Q: How does a binder cover a helical surface where oily leucines and a tryptophan lie among charged side chains that prefer water? That is the problem posed by a Porphyromonas macacae target, annotated as "Zn-ribbon-containing, possibly RNA-binding protein and truncated derivatives".

The target, possibly a single domain: MRRAEPQRLGDVLDEWLTNEPELHERLMEAKLLQILPTALGPFEKFIAKKYVRDGILYLRMHSAAARQQLMTIREELRQKLNEQVGVELLRDIDIR

The starting 83-residue minibinder: DEEEEEDEETSESARAAVRRMMRSFLRILREFFGGGGGEDDEEAFEELAELFARVLRRRFKDFMSPPEIEELLIEFKREVRRR

Folding the sequences together gives this model.
């Protein structure tokens, strides 16, 4: 984009986060990980490792039975997390 | 420098804008991490703070001198760690 002058000061305040996609994405990933324990509920205690990368939430679980149960609601969990975060951050959840 | 004196009103408005952005971002961080997240929250805070600092430096380079921006960033990073 070719602009002859910088954005006005007011525009910086109103749109600063939406105009910073790298920071916005990292912030939303962090928000998602903060919301995740609540969204997981009783499954939280079976999570060995959790992180987000390239729009995928990776969950590694201690219990095969818990993993199997969580997989049955994987798509519902993905949609709930995206809704609570406020953006379509996750395209998939990888449960291992 | 004499250029700084001529831009005093603009610099004061820019300082207020930076502080408003810092306050907005700190509020978001506190809401996201106020529950004391997992063991990796401290590393995430540092990464987010550094990214935010780069945003501030880039966006306000035409409105504030580098020393002015760095002074405010020290304040911001102190507030992030206060959590």
């Amino acid at each position: 984009m070719r602009r002859a002058e910088p954005q006005r000061l007011g525009d910086v305040l109103d749109e600063w986060l939406t105009n910073e996609p790298e920071l916005h994405e990292r912030l939303m990933e962090a928000k998602l990980l903060q919301i995740l324990p609540t969204a997981l509920g009783p499954f939280e205690k079976f999570i060995a490792k959790k992180y987000v990368r390239d729009g995928i939430l990776y969950l590694r679980m201690h219990s095969a039975a818990a993993r199997q149960q969580l997989m049955t609601i994987r798509e519902e969990l993905r949609q709930k997390l995206n809704e609570q975060v406020g953006v379509e951050l996750l395209r998939d959840i990888d449960i291992r | 420098d004499e250029e700084e004196e001529e831009d005093e009103e603009t610099s004061e408005s820019a300082r207020a804008a930076v502080r408003r952005m810092m306050r907005s971002f700190l509020r978001i961080l506190r809401e996201f991490f106020g529950g004391g997240g997992g063991e990796d929250d401290e590393e995430a805070f540092e990464e987010l703070a550094e990214l935010f600092a780069r945003v501030l430096r880039r966006r306000f380079k035409d409105f504030m001198s580098p020393p002015e921006i760095e002074e405010l960033l020290i304040e911001f990073k102190r507030e992030v760690r206060r959590r």

A: Every structure and binding change here is a computational prediction, not an observation. Each step mutates the binder and is compared with the template, the best design so far.

Q: Would the M21F and I28V variant be a stronger or a weaker candidate?

A: Far weaker, the prediction suggests. In helix 1, M21 rests against target W16 and I28 against target L27. The variant has no reliable placement, so the rigid ring, the shorter valine or both could be responsible.

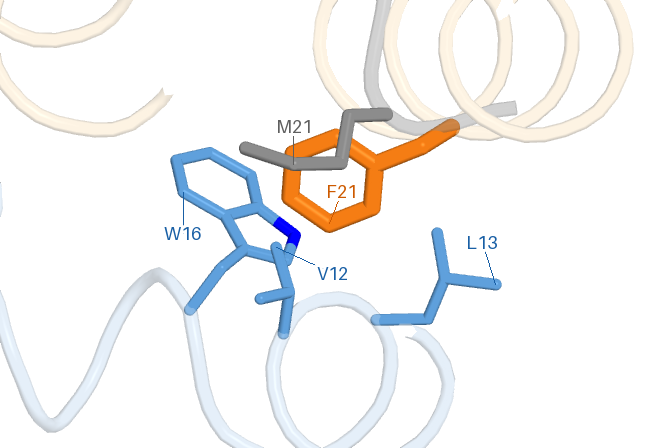
M21F is overlaid on the earlier pose, with the old side chain gray, the new one orange, and target V12, L13 and W16 blue. Only one of the repeated predictions is pictured each time, with dashes for its possible hydrogen bonds; the discussion ignores those that don't recur across predictions.

Q: If the binder carried R20Y, S24F and F33Y, would binding get stronger?

A: No, it is predicted to weaken sharply. In the template, R20 meets target L13, S24 grazes target W16, and F33 lies against target A30 and Q34. Added bulk may crowd this face, but no dependable complex emerges to show it.

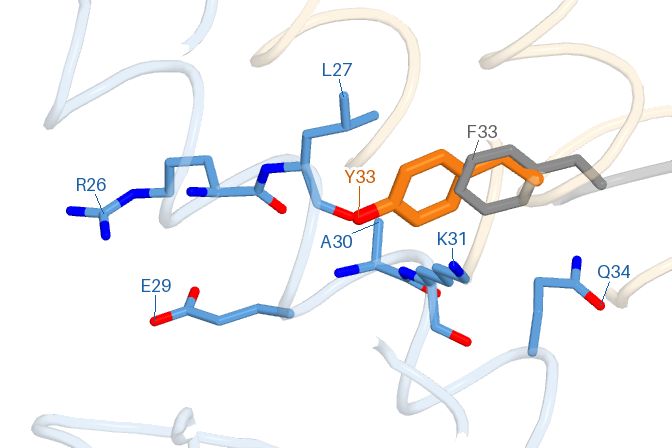
F33Y is overlaid on the earlier pose near target A30 and Q34.

Q: With F33Y, G37D and V55T, does the binder hold on any differently?

A: Yes, its modelled hold is much poorer, and its position uncertain. Loop residue G37 has no steady partner, while V55 in helix 2 touches target E20. New hydroxyls at 33 and 55 may be costly to bury.

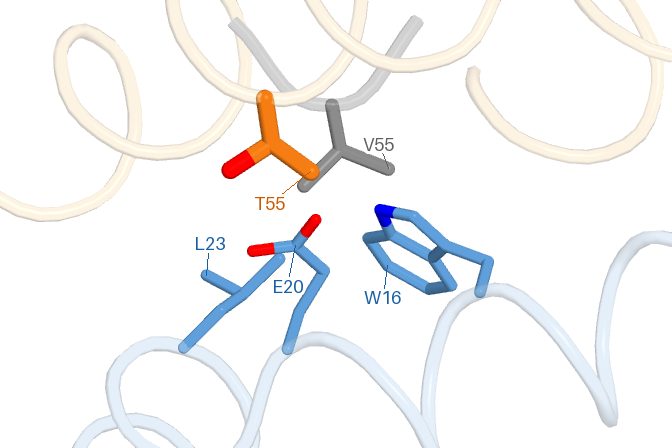
V55T appears with target W16, E20 and L23.

Q: Does binding rise after F32I and G36S?

A: Yes, predicted binding rises, and this becomes the template. I32 keeps target L27 and K31, trades target M28 for A30, and loses a backbone hydrogen bond to target Q34, which now bonds with S36 in the loop. S24 gains a hydrogen bond to target W16, while A17 and R20 leave target L9 and L13. Either mutation could drive the gain.

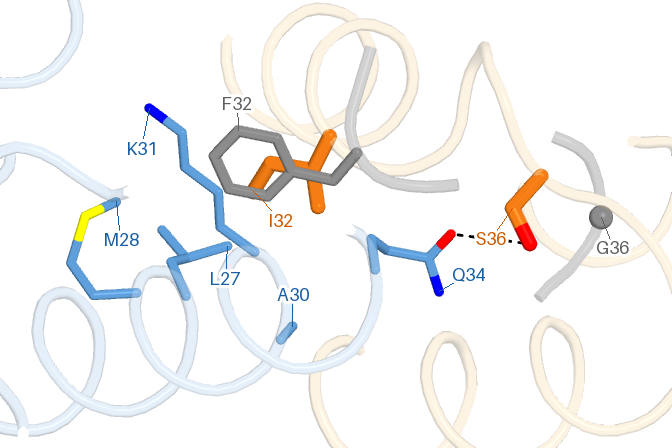
F32I and G36S appear with target L27, A30, K31 and Q34.

Q: Would S24T with R59K make a stronger or a weaker candidate?

A: Weaker, by the prediction. T24 only brushes target W16, losing serine's hydrogen bond. K59 keeps the salt bridge to target E20 but drops arginine's bond to the target W16 backbone. Even conservative swaps can apparently misalign polar groups.

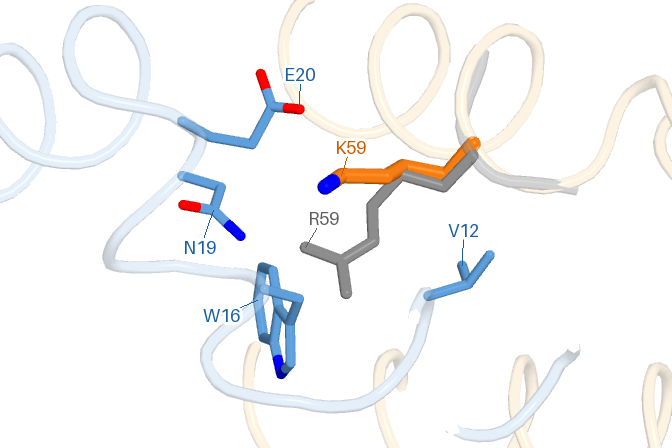
R59K appears near target W16 and E20, with the old binder overlaid on the new pose.

Q: Would M21R, L56M and E71R strengthen binding?

A: Yes, computed binding strengthens, and all three carry forward. R21 still lies against target W16, plausibly because arginine suits an aromatic face. M56 newly grazes that tryptophan, while position 71 in helix 3 stays out of contact. S24 adds a hydrogen bond to target D14 and I32 reaches target Q34, though R59 loses its bond to the target W16 backbone. No single mutation can be credited.

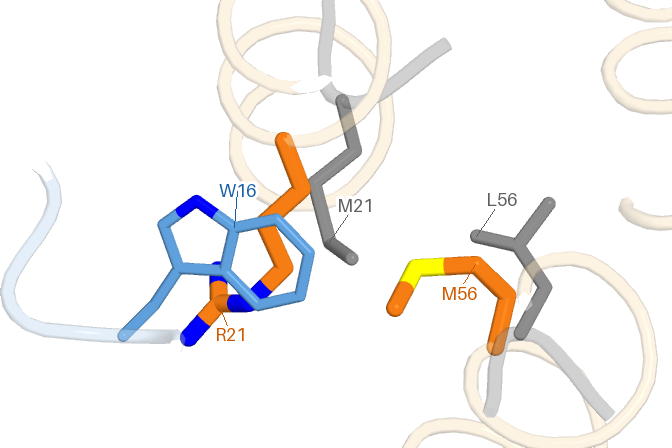
M21R and L56M are shown with target W16.

Q: If we swap in S24T and R59Y, does the hold change?

A: Yes, it is predicted to loosen greatly. T24 touches target W16 but lacks serine's hydrogen bonds to target D14 and W16. Y59 hydrogen-bonds to target E20, yet a neutral ring cannot keep the salt bridge. A bridge gained between R54 and target E22 apparently cannot compensate.

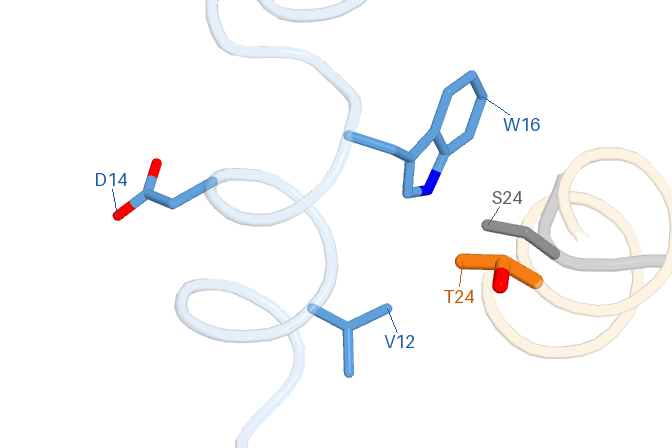
S24T is shown with target V12, D14 and W16.

Q: Does binding rise after F52L and R58Q?

A: No, it falls steeply in the model, and the binder sits differently. F52 presses against target W16, whereas L52 just skims target L9. Q58 gives up the salt bridge to target E20. Losing both aromatic packing and a charge pair may let helix 2 slip.

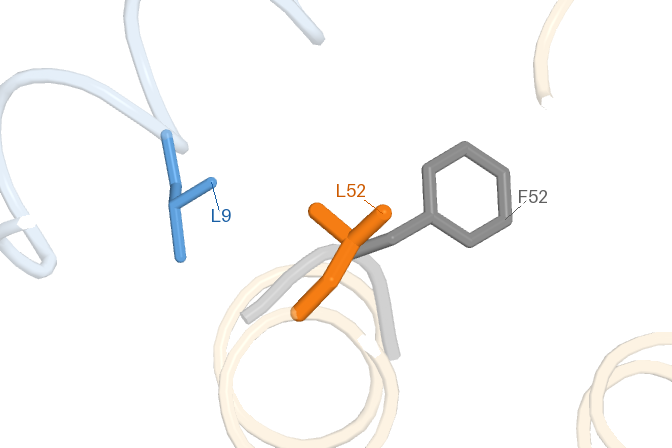
F52L appears near target L9, with the old binder overlaid on the new pose.

Q: Is a variant with E31D, I32F and L48M stronger or weaker?

A: Much weaker, as modelled, with no trustworthy pose. E31 has no steady partner, but I32 and L48 both touch target L27, and L48 also meets target R26. Reshaping these side chains may spoil their shared fit.

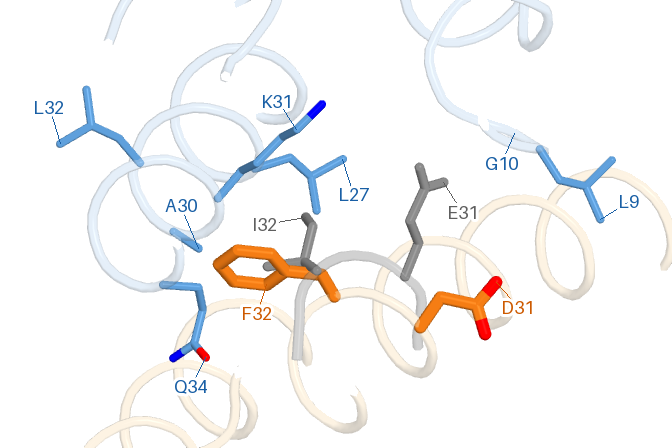
I32F and E31D are overlaid on the earlier pose near target L9, L27 and K31.

Q: If the binder carried S11R and E31D, would it bind more strongly?

A: No, expected binding stays about the same, so the template stands. Neither position steadily touches the target before or after, though M56 settles against target W16. This suggests that I32F or L48M, rather than E31D, causes the previous step's loss.

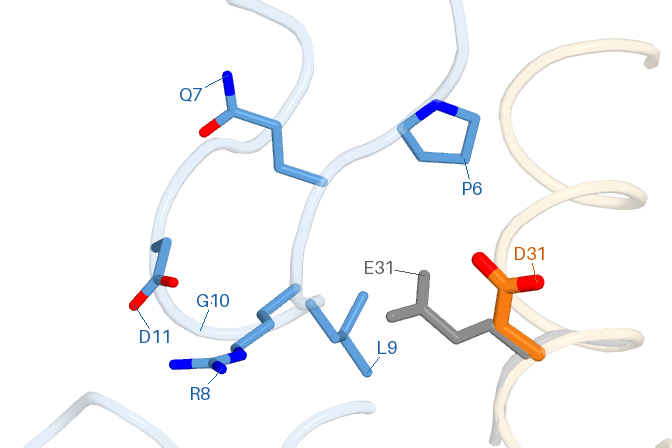
E31D is shown with target R8, L9 and G10.

Q: Do I32R and V55N alter the binder's hold?

A: Yes, the predicted grip is far poorer, and no convincing arrangement appears. I32 normally nestles among target L27, A30, K31 and Q34, and V55 leans on target E20. A charge and an amide probably suit these packing roles badly.

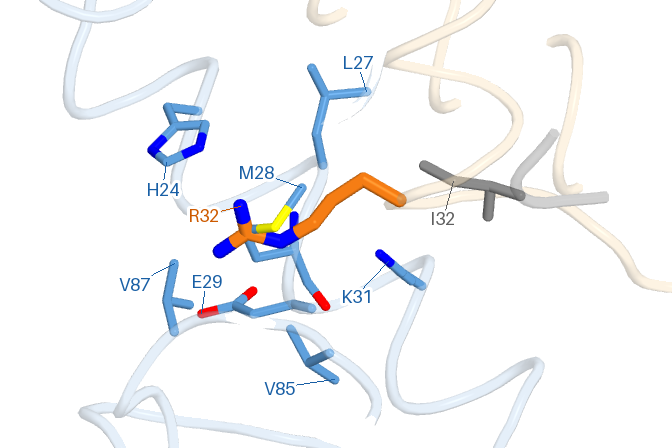
I32R is overlaid on the earlier pose near target L27, M28 and K31.

Q: Does binding go up with E31N and F45K?

A: Yes, computed binding goes up, and both join the template. N31 lightly touches target L9, where glutamate has no steady contact, and position 45 stays off the interface. The pair makes the acidic binder less negative, but the contacts do not explain the gain.

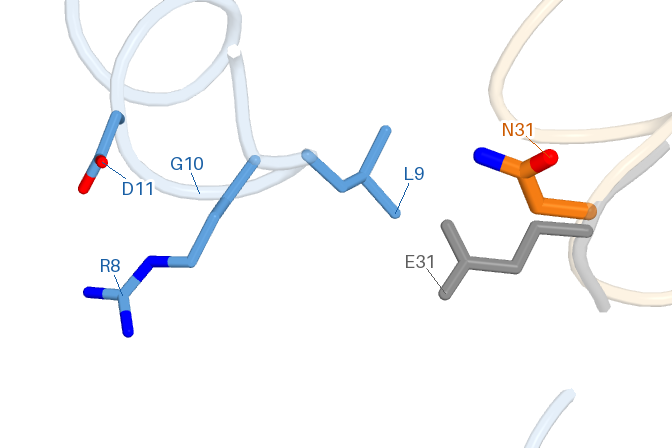
E31N appears with target R8, L9, G10 and D11.

Q: Would L26A and A44L give a stronger or a weaker candidate?

A: A weaker one, the model suggests. L44 newly reaches target A30 and E47 forms a salt bridge with target R26, but S24 loses both its bond and its packing with target W16. Binder position 26 has no steady contact either way, so trimming it might disturb the binder's own fold.

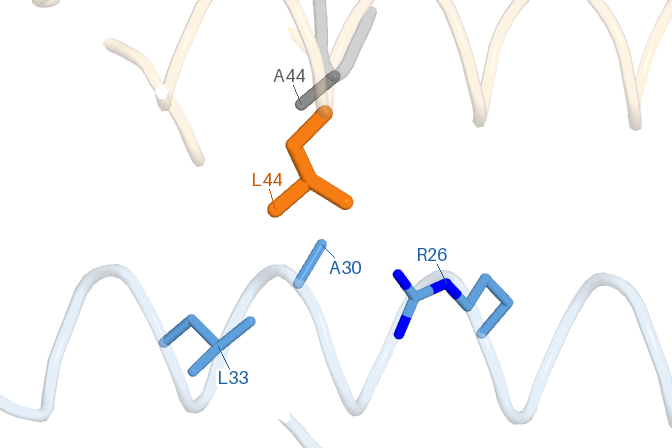
A44L is shown with target R26, A30 and L33.

Q: Would binding strengthen with L29D and F33E?

A: No, it is expected to weaken greatly, and the binder finds no clear position. In the template, L29 skims target L27 and F33 rests on target Q34. Carboxylates here would probably resist burial and might destabilize helix 1.

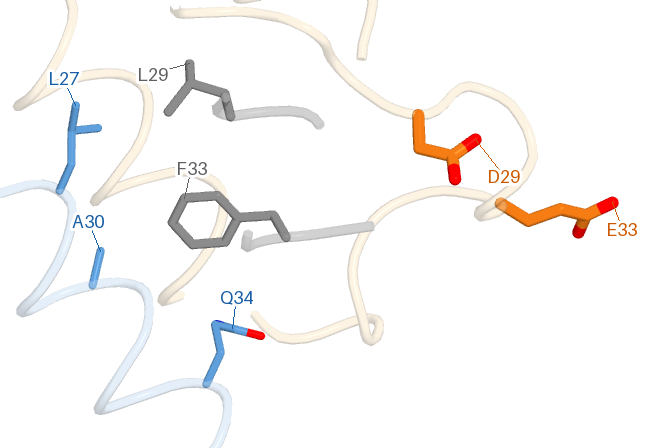
F33E and L29D are overlaid on the earlier pose near target L27, A30 and Q34.

Q: With R21N and S24D, does it hold on differently?

A: Yes, far less well in the prediction. R21 and S24 both engage target W16, but the shorter N21 hardly reaches it, and D24 has no steady contact. The likely cost is poorer cover of the ring and a lost hydrogen bond.

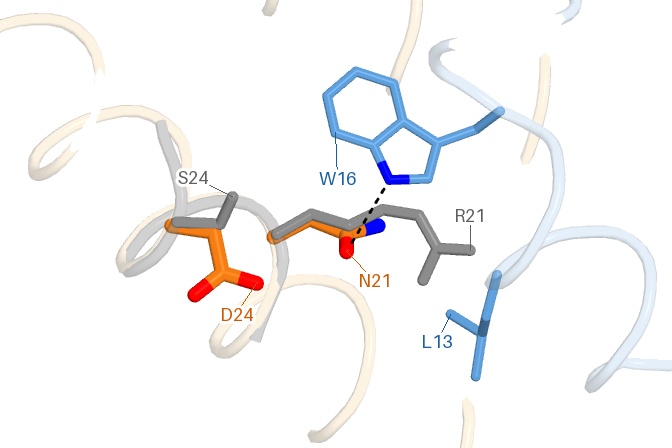
S24D and R21N appear near target L13 and W16, with the old binder overlaid on the new pose.

Q: Does binding rise after N31D and I32L?

A: No, predicted binding falls. D31 loses the light touch on target L9, and L32 keeps target K31 but leaves target L27 and A30. S24 also parts from target W16. Isoleucine's branching may fit better than leucine's, though N31D could contribute.

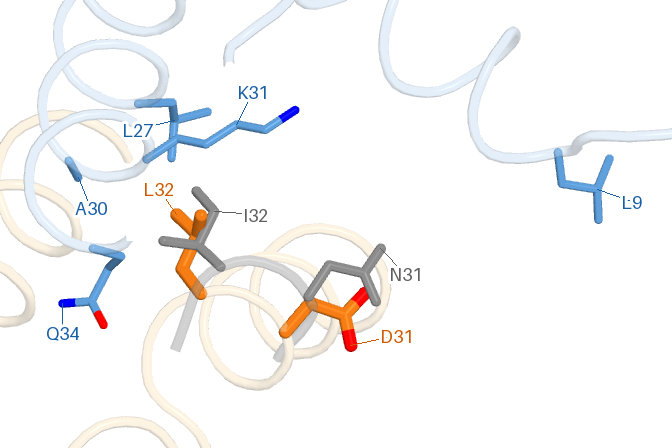
I32L and N31D appear with target L9, L27, A30 and K31.

Q: Would the F33S and F52V variant be a stronger or a weaker candidate?

A: Far weaker, as predicted, and it cannot be placed reliably. In the template, F33 lies against target Q34, and F52 against target W16 and L23. Serine and valine are probably too small to cover what those rings do, though either mutation could account for the loss.

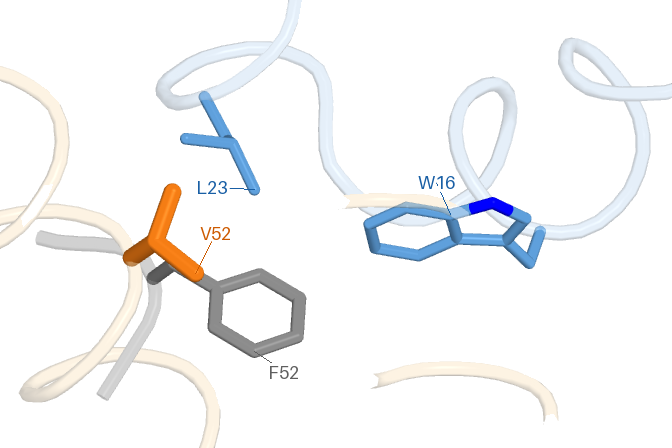
F52V is overlaid on the earlier pose near target W16 and L23.

Q: Which design is best overall?

A: The one carrying M21R, E31N, F32I, G36S, F45K, L56M and E71R. It is predicted to bind far better than the start, with a confidently modelled interface.

Its sequence: DEEEEEDEETSESARAAVRRRMRSFLRILRNIFGGSGGEDDEEAKEELAELFARVMRRRFKDFMSPPEIERLLIEFKREVRRR

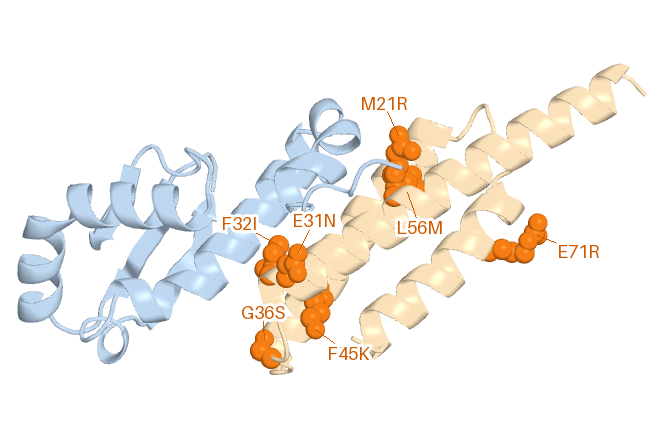
The final complex shows the target in pale blue and the binder in pale orange, with mutated side chains as orange spheres.

Q: What does this target want from a binder?

A: The predictions favor surrounding target W16 with a long side chain at binder position 21, a small hydrogen-bonding serine at 24 and an aromatic ring at 52. Nonpolar F25, I28, I32, L48 and L51 cover the target helix from L23 to K31, with isoleucine the apparent preference at 32. At one edge, F33 and D41 meet target Q34. At the other, V55 lies against target E20, while R59 pairs with that glutamate and bonds to the target N19 backbone.

They disfavor designs with polar replacements at 32, 33 or 55, larger residues at 24, smaller ones at 52, or no arginine at 59. Since every step combines mutations, these preferences remain inferences.